# A helical minibinder against a bacterial molybdenum-pterin binding protein

The starting design was a 94-residue minibinder that lay with its first helix across a bacterial molybdenum-pterin binding protein, while its third helix added a small polar patch. All structures and outcomes here were predicted by computation, and nothing was measured experimentally.

Target sequence: MNAIHGRVKRIRSLNGVSQVEVKTDLGDLYTVVLSAPHHAAFVEEGRRVECVVKESSIILMKEKTPCINTFVGVVKSVERGSVLSLVKLTCAGLELKVMLLTKQLDALGISEGEQVYVFVPPLQVALEAIHE

Starting binder: MKDFDEKNPEAREAARMMIKHDAKDFSARYPKKMEAFYRAGRLDTFILMVFGYAVSEAEMELGQRVPKSLYAAYLKTVRKAVKEELAKYLRENN

The two are predicted to dock like this:
């Protein structure tokens, strides 16, 4: 799991579906929650949250694409398997982990020290409250 | 849901990689819990909890069951991962 700390910046709700914009060190991260804001334990403006996303849900791209939830990073390491590979990268001082098919890694042609782009699909982000 | 083919070396490696990384992530995310079990002399209990979590996550990703015949080998992988993360945490927080 990748956990990205942030604060809820904006909420836009429609019929029990909320678009939540979270300010993070990566930049603004968009997510979707199926609870209205009155499901109020933690989804309100200014609250501290964790944005949780699986390694397999993050998409690596070699070229910049004009998408929301797209960030630039640098490859720190690659753990290569015969089927799956784990890529660790630095994005804005944060470590992100991406698991992908080794065939896809080879198709991208990336290696340690190279710049890459990551797309974090908004529907794959889960919000968790930060409680004391 | 069916077991993946335990005789397929690629499936075994893929599951092992998922289990290893989820075990590391769980341990790194809950270091205070890990330390508490360790200091109580119950690290093996924590390792079994991490194993259950990591196997469950791998089954969700694969859409298939992890064959029970592989549990001993995967538990060994989890134990190694937890002990490595514990050692790292204790060095950084002594």
């Amino acid at each position: 799991m990748n956990a990205i700390h942030g604060r809820v910046k904006r909420i836009r709700s429609l019929n029990g579906v909320s678009q939540v914009e979270v300010k993070t060190d990566l930049g603004d991260l968009y997510t979707v929650v199926l609870s209205a804001p009155h499901h109020a334990a933690f989804v309100e403006e200014g609250r501290r949250v964790e944005c949780v996303v699986k390694e397999s849900s993050i998409i690596l791209m070699k070229e910049k694409t004009p998408c929301i939830n797209t960030f630039v990073g640098v490859v720190k390491s690659v753990e290569r398997g015969s089927v799956l590979s784990l890529v660790k990268l630095t994005c804005a001082g944060l470590e992100l982990k991406v698991m992908l098919l080794t065939k896809q890694l080879d198709a991208l042609g990336i290696s340690e020290g190279e710049q890459v782009y990551v797309f974090v699909p908004p529907l794959q982000v889960a919000l968790e409250a930060i409680h004391e | 849901m069916k077991d993946f083919d335990e005789k397929n070396p690629e499936a075994r490696e893929a599951a092992r990689m998922m289990i290893k990384h989820d075990a590391k992530d769980f341990s790194a995310r809950y270091p205070k819990k890990m330390e508490a079990f360790y200091r109580a002399g119950r690290l093996d209990t924590f390792i079994l909890m991490v194993f259950g979590y990591a196997v469950s996550e791998a089954e969700m990703e694969l859409g298939q069951r992890v064959p029970k015949s592989l549990y001993a080998a995967y538990l060994k992988t989890v134990r190694k991962a937890v002990k490595e993360e514990l050692a790292k945490y204790l060095r950084e927080n002594n």

Binder E10 and E13 met the target loop G81 to V83. Further along helix 1, A14, M17, M18 and H21 covered a strand surface containing target L84, L86 and M99. Binder K20, D25 and R29 formed salt bridges with target E79, K97 and E128, respectively. From helix 3, E57 and E61 both paired with target K54.

## Helix 1 and the helix 3 patch

Step 1 combined E to S at position 13 with E to F at position 57. Binder E13 had rested against target G81 and S82, hydrogen bonding to the latter, while E57 had paired with target K54. Predicted binding was about unchanged, and the start remained the baseline, the design to beat. The variant had no reliable placement, so its contacts could not explain this tolerance.

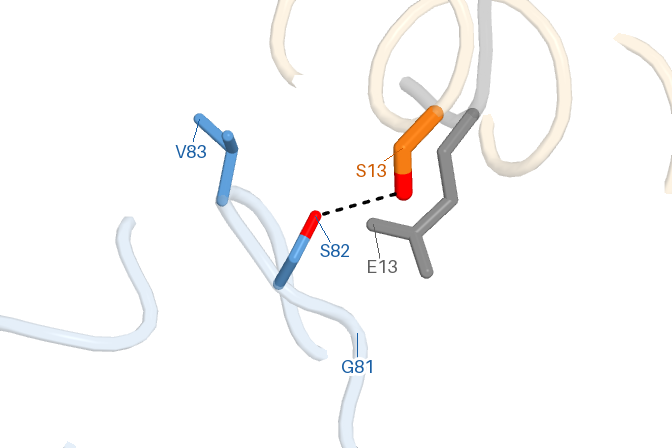
E to S at position 13 near target G81, S82 and V83, with the old side chain gray, the new one orange and target residues blue. Each close-up shows one of several predicted models, with close polar atoms joined by dashes; only those that persist from model to model count as bonds in the text.

Step 2 made the replacement R to A at position 29, where arginine had bridged to target E128. The design ranked worse and was set aside. Its pose was uncertain, but loss of the charge pair was a likely cause.

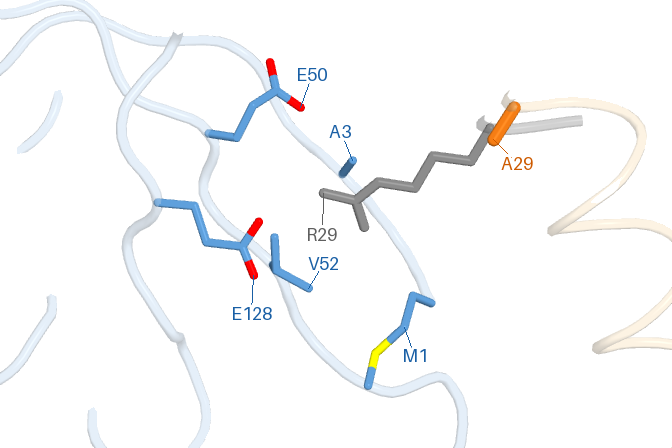
R to A at position 29, near target E50, V52 and E128.

Step 3 tried A to L at position 14, whose methyl group had touched target L84. The modelled interaction got weaker, and alanine stayed. No dependable pose emerged; leucine may have been too bulky for this close approach.

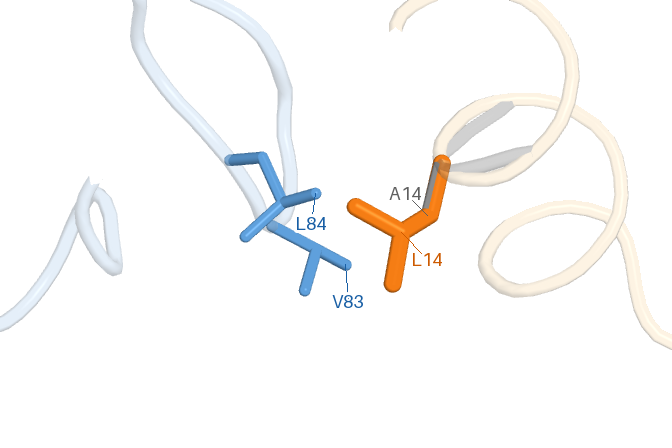
A to L at position 14, overlaid on the earlier pose beside target V83 and L84.

Step 4 paired K to H at position 20 with R to H at position 29, altering the partners of target E79 and E128. Predicted binding was reduced, and neither was kept. The placement was unclear, but histidine, shorter and mostly neutral, probably substituted poorly in at least one salt bridge.

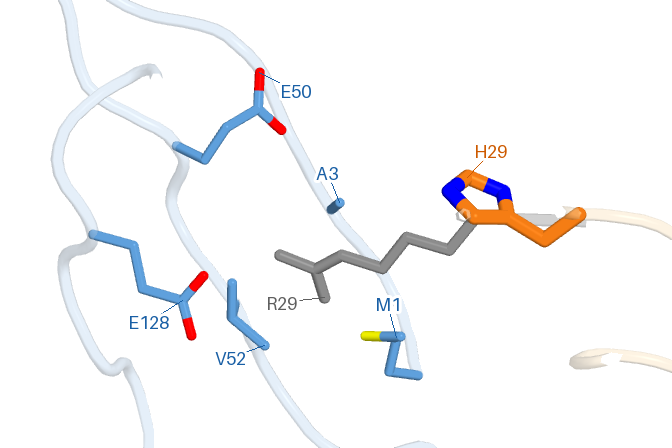
R to H at position 29, near target E50, V52 and E128.

Step 5 brought A to E at position 28 and E to D at position 57. Binder A28 had made no lasting contact, and E57 had bridged to target K54. This design ranked better and became the baseline. E28 formed a salt bridge with target K97, while the shorter D57 still reached target K54. Binder R29 also settled against target M1, and binder D22 no longer sat near the like-charged target E55. Better charge matching probably helped, though the two replacements' shares could not be separated.

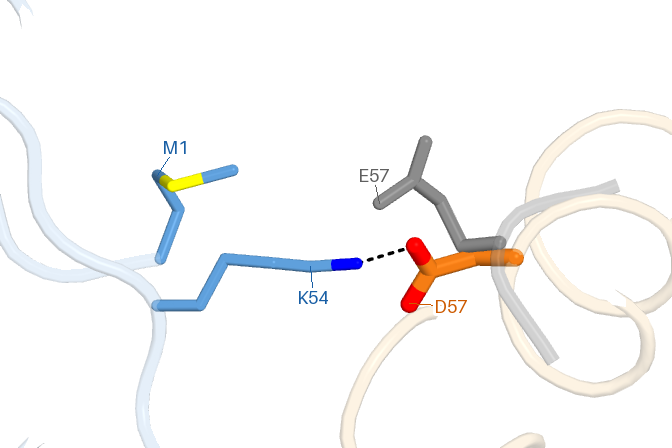
E to D at position 57, with target M1 and K54.

## The target loop and the polar periphery

Step 6 joined E to T at position 10 with E to Y at position 13. Binder E10 had leaned on target V83, and E13 on target G81 and S82. The modelled interaction got much weaker, and both were dropped. Without a trustworthy pose, lost loop contacts and crowding by tyrosine remained only possibilities.

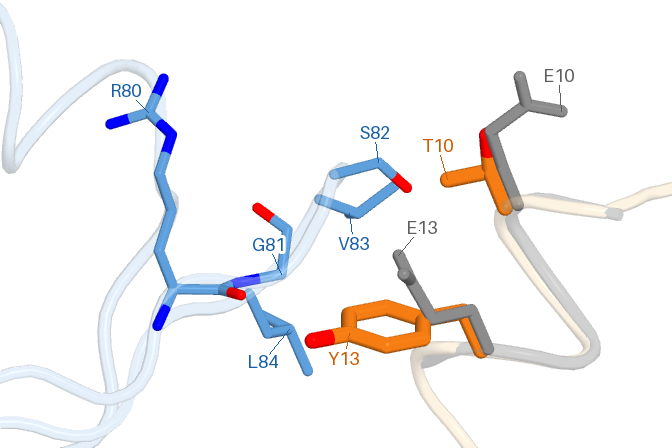
E to Y at position 13 and E to T at position 10, overlaid on the earlier pose beside target R80 to L84.

Step 7 made a single replacement, E to T at position 13, the hydrogen-bonding partner of target S82. It ranked far worse, so E13 stayed. The binder could not be placed reliably. Since serine had been tolerated in step 1, albeit in another background, threonine's branched shape, awkward in a helix, may have mattered more than the loss of glutamate.

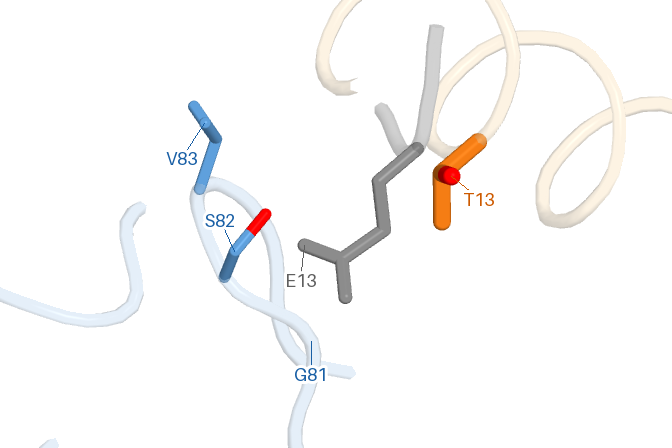
E to T at position 13, facing target G81, S82 and V83.

Step 8 tested K to S at position 20, where lysine had paired with target E79. Predicted binding was essentially unchanged, and the baseline held. Serine made no persistent contact, while binder M17 traded target S85 for G81. The salt bridge seemed dispensable, perhaps because water competed for those charges.

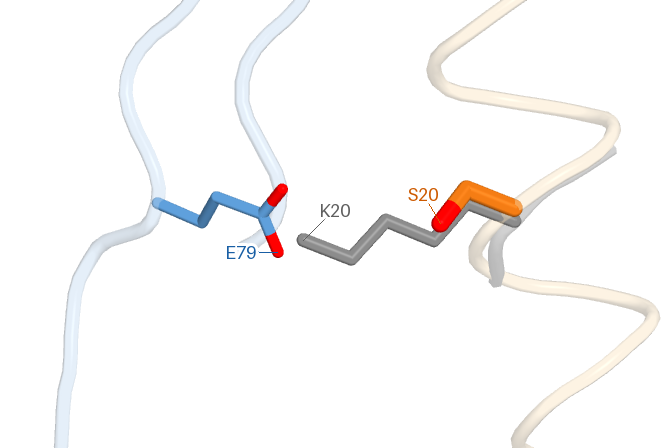
K to S at position 20, opposite target E79.

Step 9 introduced A to E at position 87, a helix 4 site with no stable target contact. The ranking stayed about level, and the replacement was not carried forward. Glutamate also lay away from the target, which likely explained the indifference.

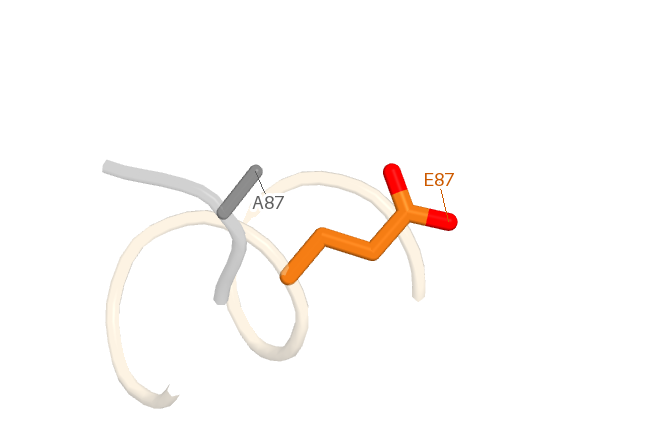
A to E at position 87, with no target residue near enough to draw.

Step 10 combined E to D at position 13 with D to E at position 25. Binder E13 had held target G81 and S82. D25 had hydrogen bonded to the backbone of target M1 and paired with target K97, close to the like-charged target E55. Predicted binding was sharply reduced, and the pair was discarded. No reliable pose was available, but both charges were conserved, pointing to side-chain length at one or both sites.

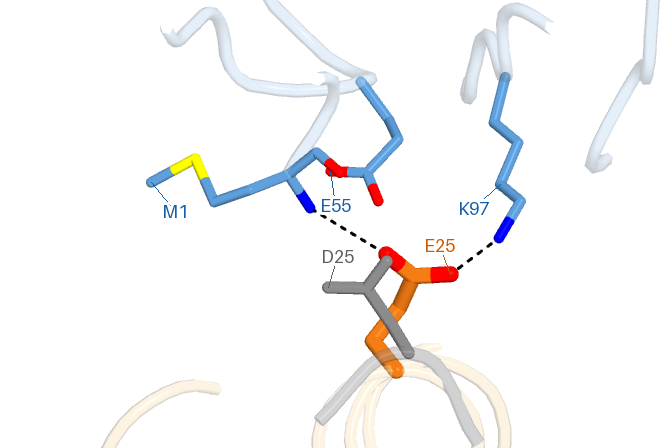
D to E at position 25, among target M1, E55 and K97.

## The hydrophobic strands and the charged flank

Step 11 made the replacement M to V at position 17, where methionine had lain across target E79, L84, S85 and L86. The design ranked worse and was not kept. Valine only grazed target L84 and M99, and binder E13 lost its hold on target S82. The short, branched side chain probably covered too little of this surface.

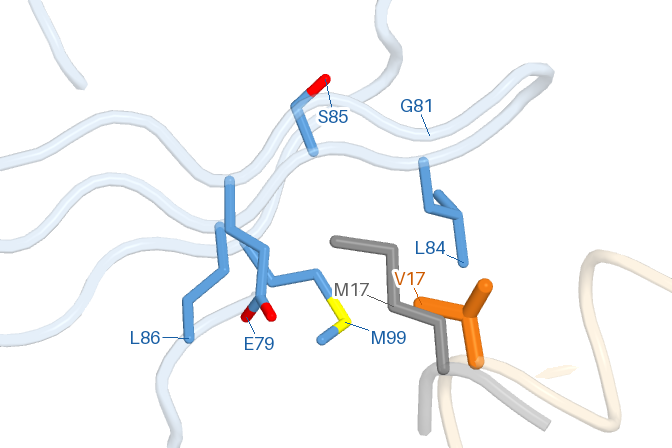
M to V at position 17, over target E79, L84, L86 and M99.

Step 12 tried D to S at position 57, a partner of target K54. The modelled interaction got weaker, so D57 remained. Serine found no regular partner, binder D22 again approached target E55, and binder R29 left target M1. A negative charge here appeared useful in this baseline, although the double replacement in step 1 had removed one without evident cost.

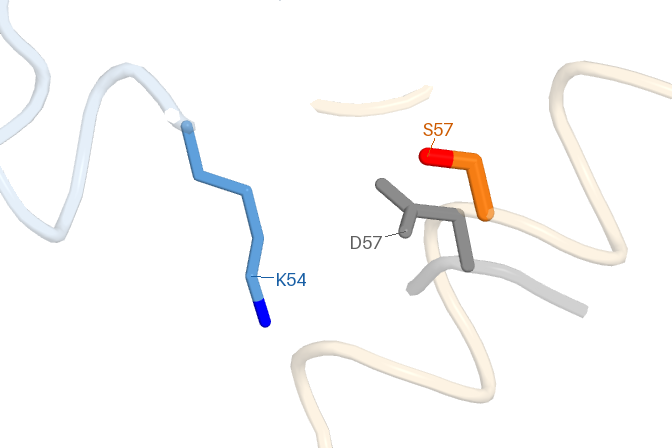
D to S at position 57, beside target K54.

Step 13 coupled D to A at position 25 with G to D at position 52. Binder D25 had engaged target M1 and K97 near target E55, whereas G52, in helix 3, had no consistent contact. The design ranked about the same, leaving the baseline in place. A25 only brushed target M1 and E55, and D52 stayed unengaged. Binder H21 moved its hydrogen bond from target E55 to E79, and R29 left target M1 to pair with target E50. Relief of repulsion at position 25 may have offset the lost bonds, though binder D22 again neared target E55.

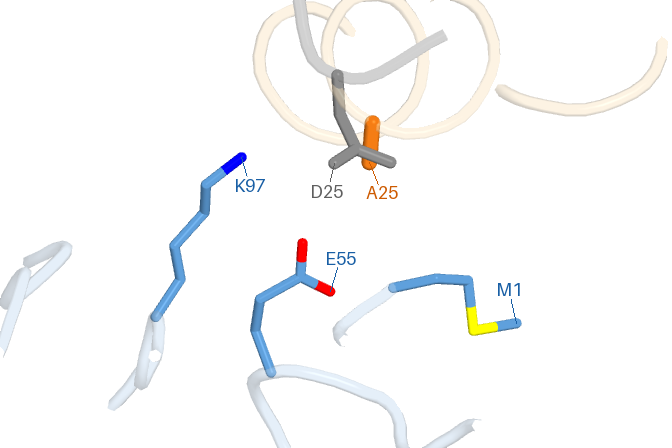
D to A at position 25, among target M1, E55 and K97.

Step 14 introduced K to I at position 24, where lysine had made no sustained contact. Predicted binding improved, giving a new baseline. Isoleucine touched target K97 only lightly. Binder H21 switched from target E55 to E79, and R29 gave up target M1 for salt bridges with target E50 and E128. Similar shifts had brought no net gain in step 13, so removing a positive charge near target K97 may also have contributed.

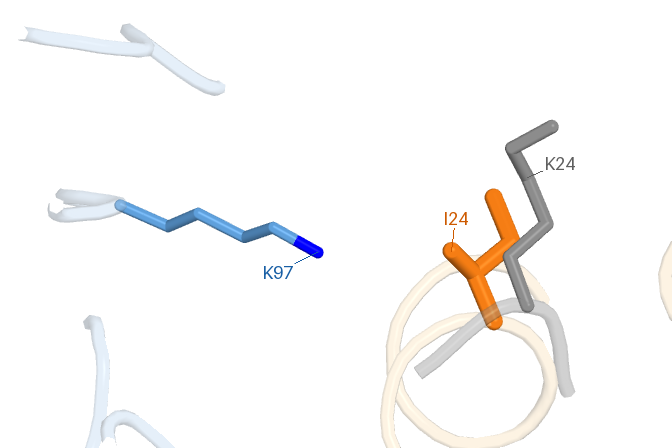
K to I at position 24, next to target K97.

Step 15 tested M to N at position 17. In this baseline, methionine rested steadily only on target E79. The variant ranked far worse and was dropped. Its placement was unresolved, but a short polar amide was probably ill suited to the nearby hydrophobic surface.

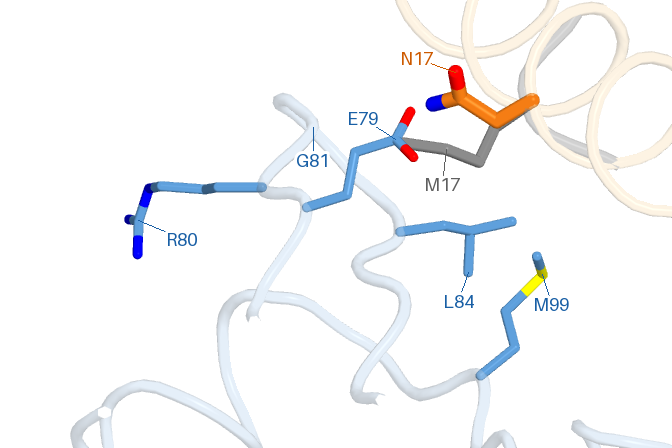
M to N at position 17, overlaid on the earlier pose near target E79, L84 and M99.

Step 16 tried M to L at position 17, again replacing the contact with target E79. Predicted binding was reduced, and methionine stayed. Leucine touched target E79, L84, S85 and M99, but binder H21 lost target M99. Hydrophobicity alone seemed insufficient; leucine's forked shape may have disturbed its neighbour.

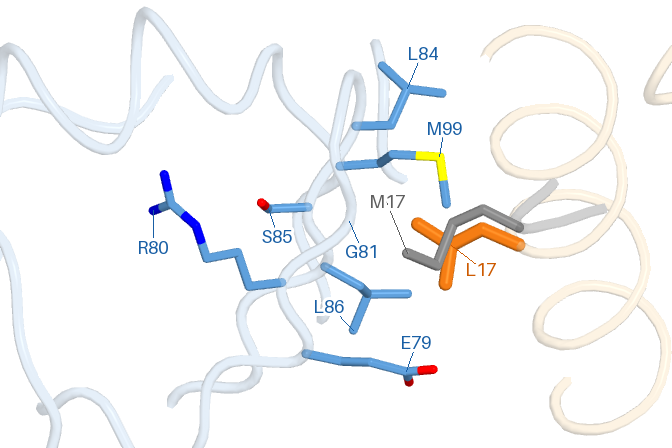
M to L at position 17, over target E79, L84, S85 and M99.

Step 17 made the replacement M to F at position 17, at the same contact with target E79. The modelled interaction got stronger, and this became the baseline. The ring spread over target E79, G81, L84, S85, L86 and M99, and binder A14 gained target V83. Binder E13 lost its contact with target G81 and its hydrogen bonds to target S82, so broad aromatic packing apparently outweighed them.

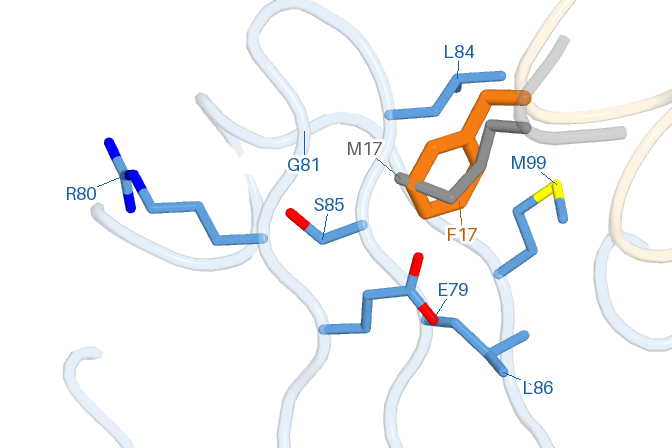
M to F at position 17, over target E79, G81, L84, L86 and M99.

Step 18 combined D to E at position 25 with E to Q at position 28. Both old residues had paired with target K97, and D25 had also bonded to the backbone of target M1. The design ranked far worse, and neither replacement was kept. E25 retained the same contacts, including its closeness to target E55, while Q28 merely skimmed target K97. The lost salt bridge was a plausible cause, but E25 had also featured in the large drop of step 10, and neither was tested alone.

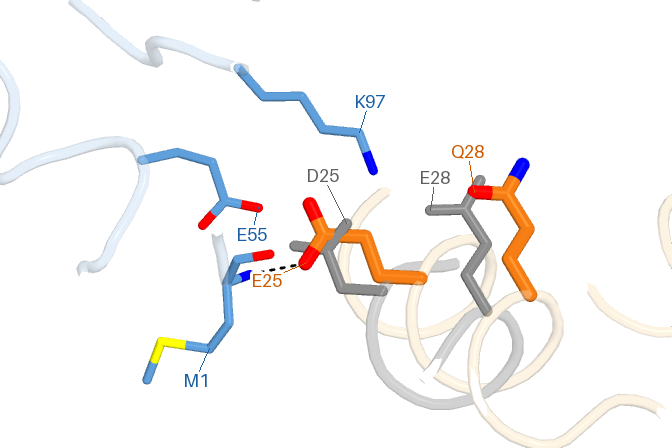
D to E at position 25 and E to Q at position 28, with target M1, E55 and K97.

## The whole interface

The best design came from step 17 and ranked far better than the start. It carried M to F at position 17, K to I at position 24, A to E at position 28 and E to D at position 57, and its interface was predicted with confidence.

Final binder: MKDFDEKNPEAREAARFMIKHDAIDFSERYPKKMEAFYRAGRLDTFILMVFGYAVSDAEMELGQRVPKSLYAAYLKTVRKAVKEELAKYLRENN

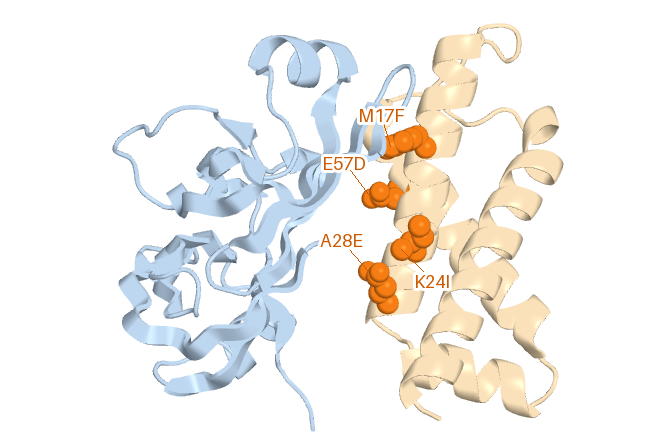
The final complex, with the target pale blue, the binder pale orange and side chains differing from the start as orange spheres.

The predictions favored a broad aromatic side chain at binder position 17, covering target L84, L86 and M99, with small alanine nearby at position 14. Around this core they favored matched charges: R29 facing target E50 and E128, D25 and E28 beside target K97, and an acid at position 57 for target K54. Isoleucine was preferred to lysine at position 24. Binder M18, H21 and E61 also made contacts but were never varied, while K20 and position 87 mattered little.

The predictions disfavored valine, leucine and especially asparagine at position 17, leucine at 14, threonine at 13, alanine at 29 and serine at 57. Lengthening D25 to glutamate also looked risky, although that evidence came only from paired replacements.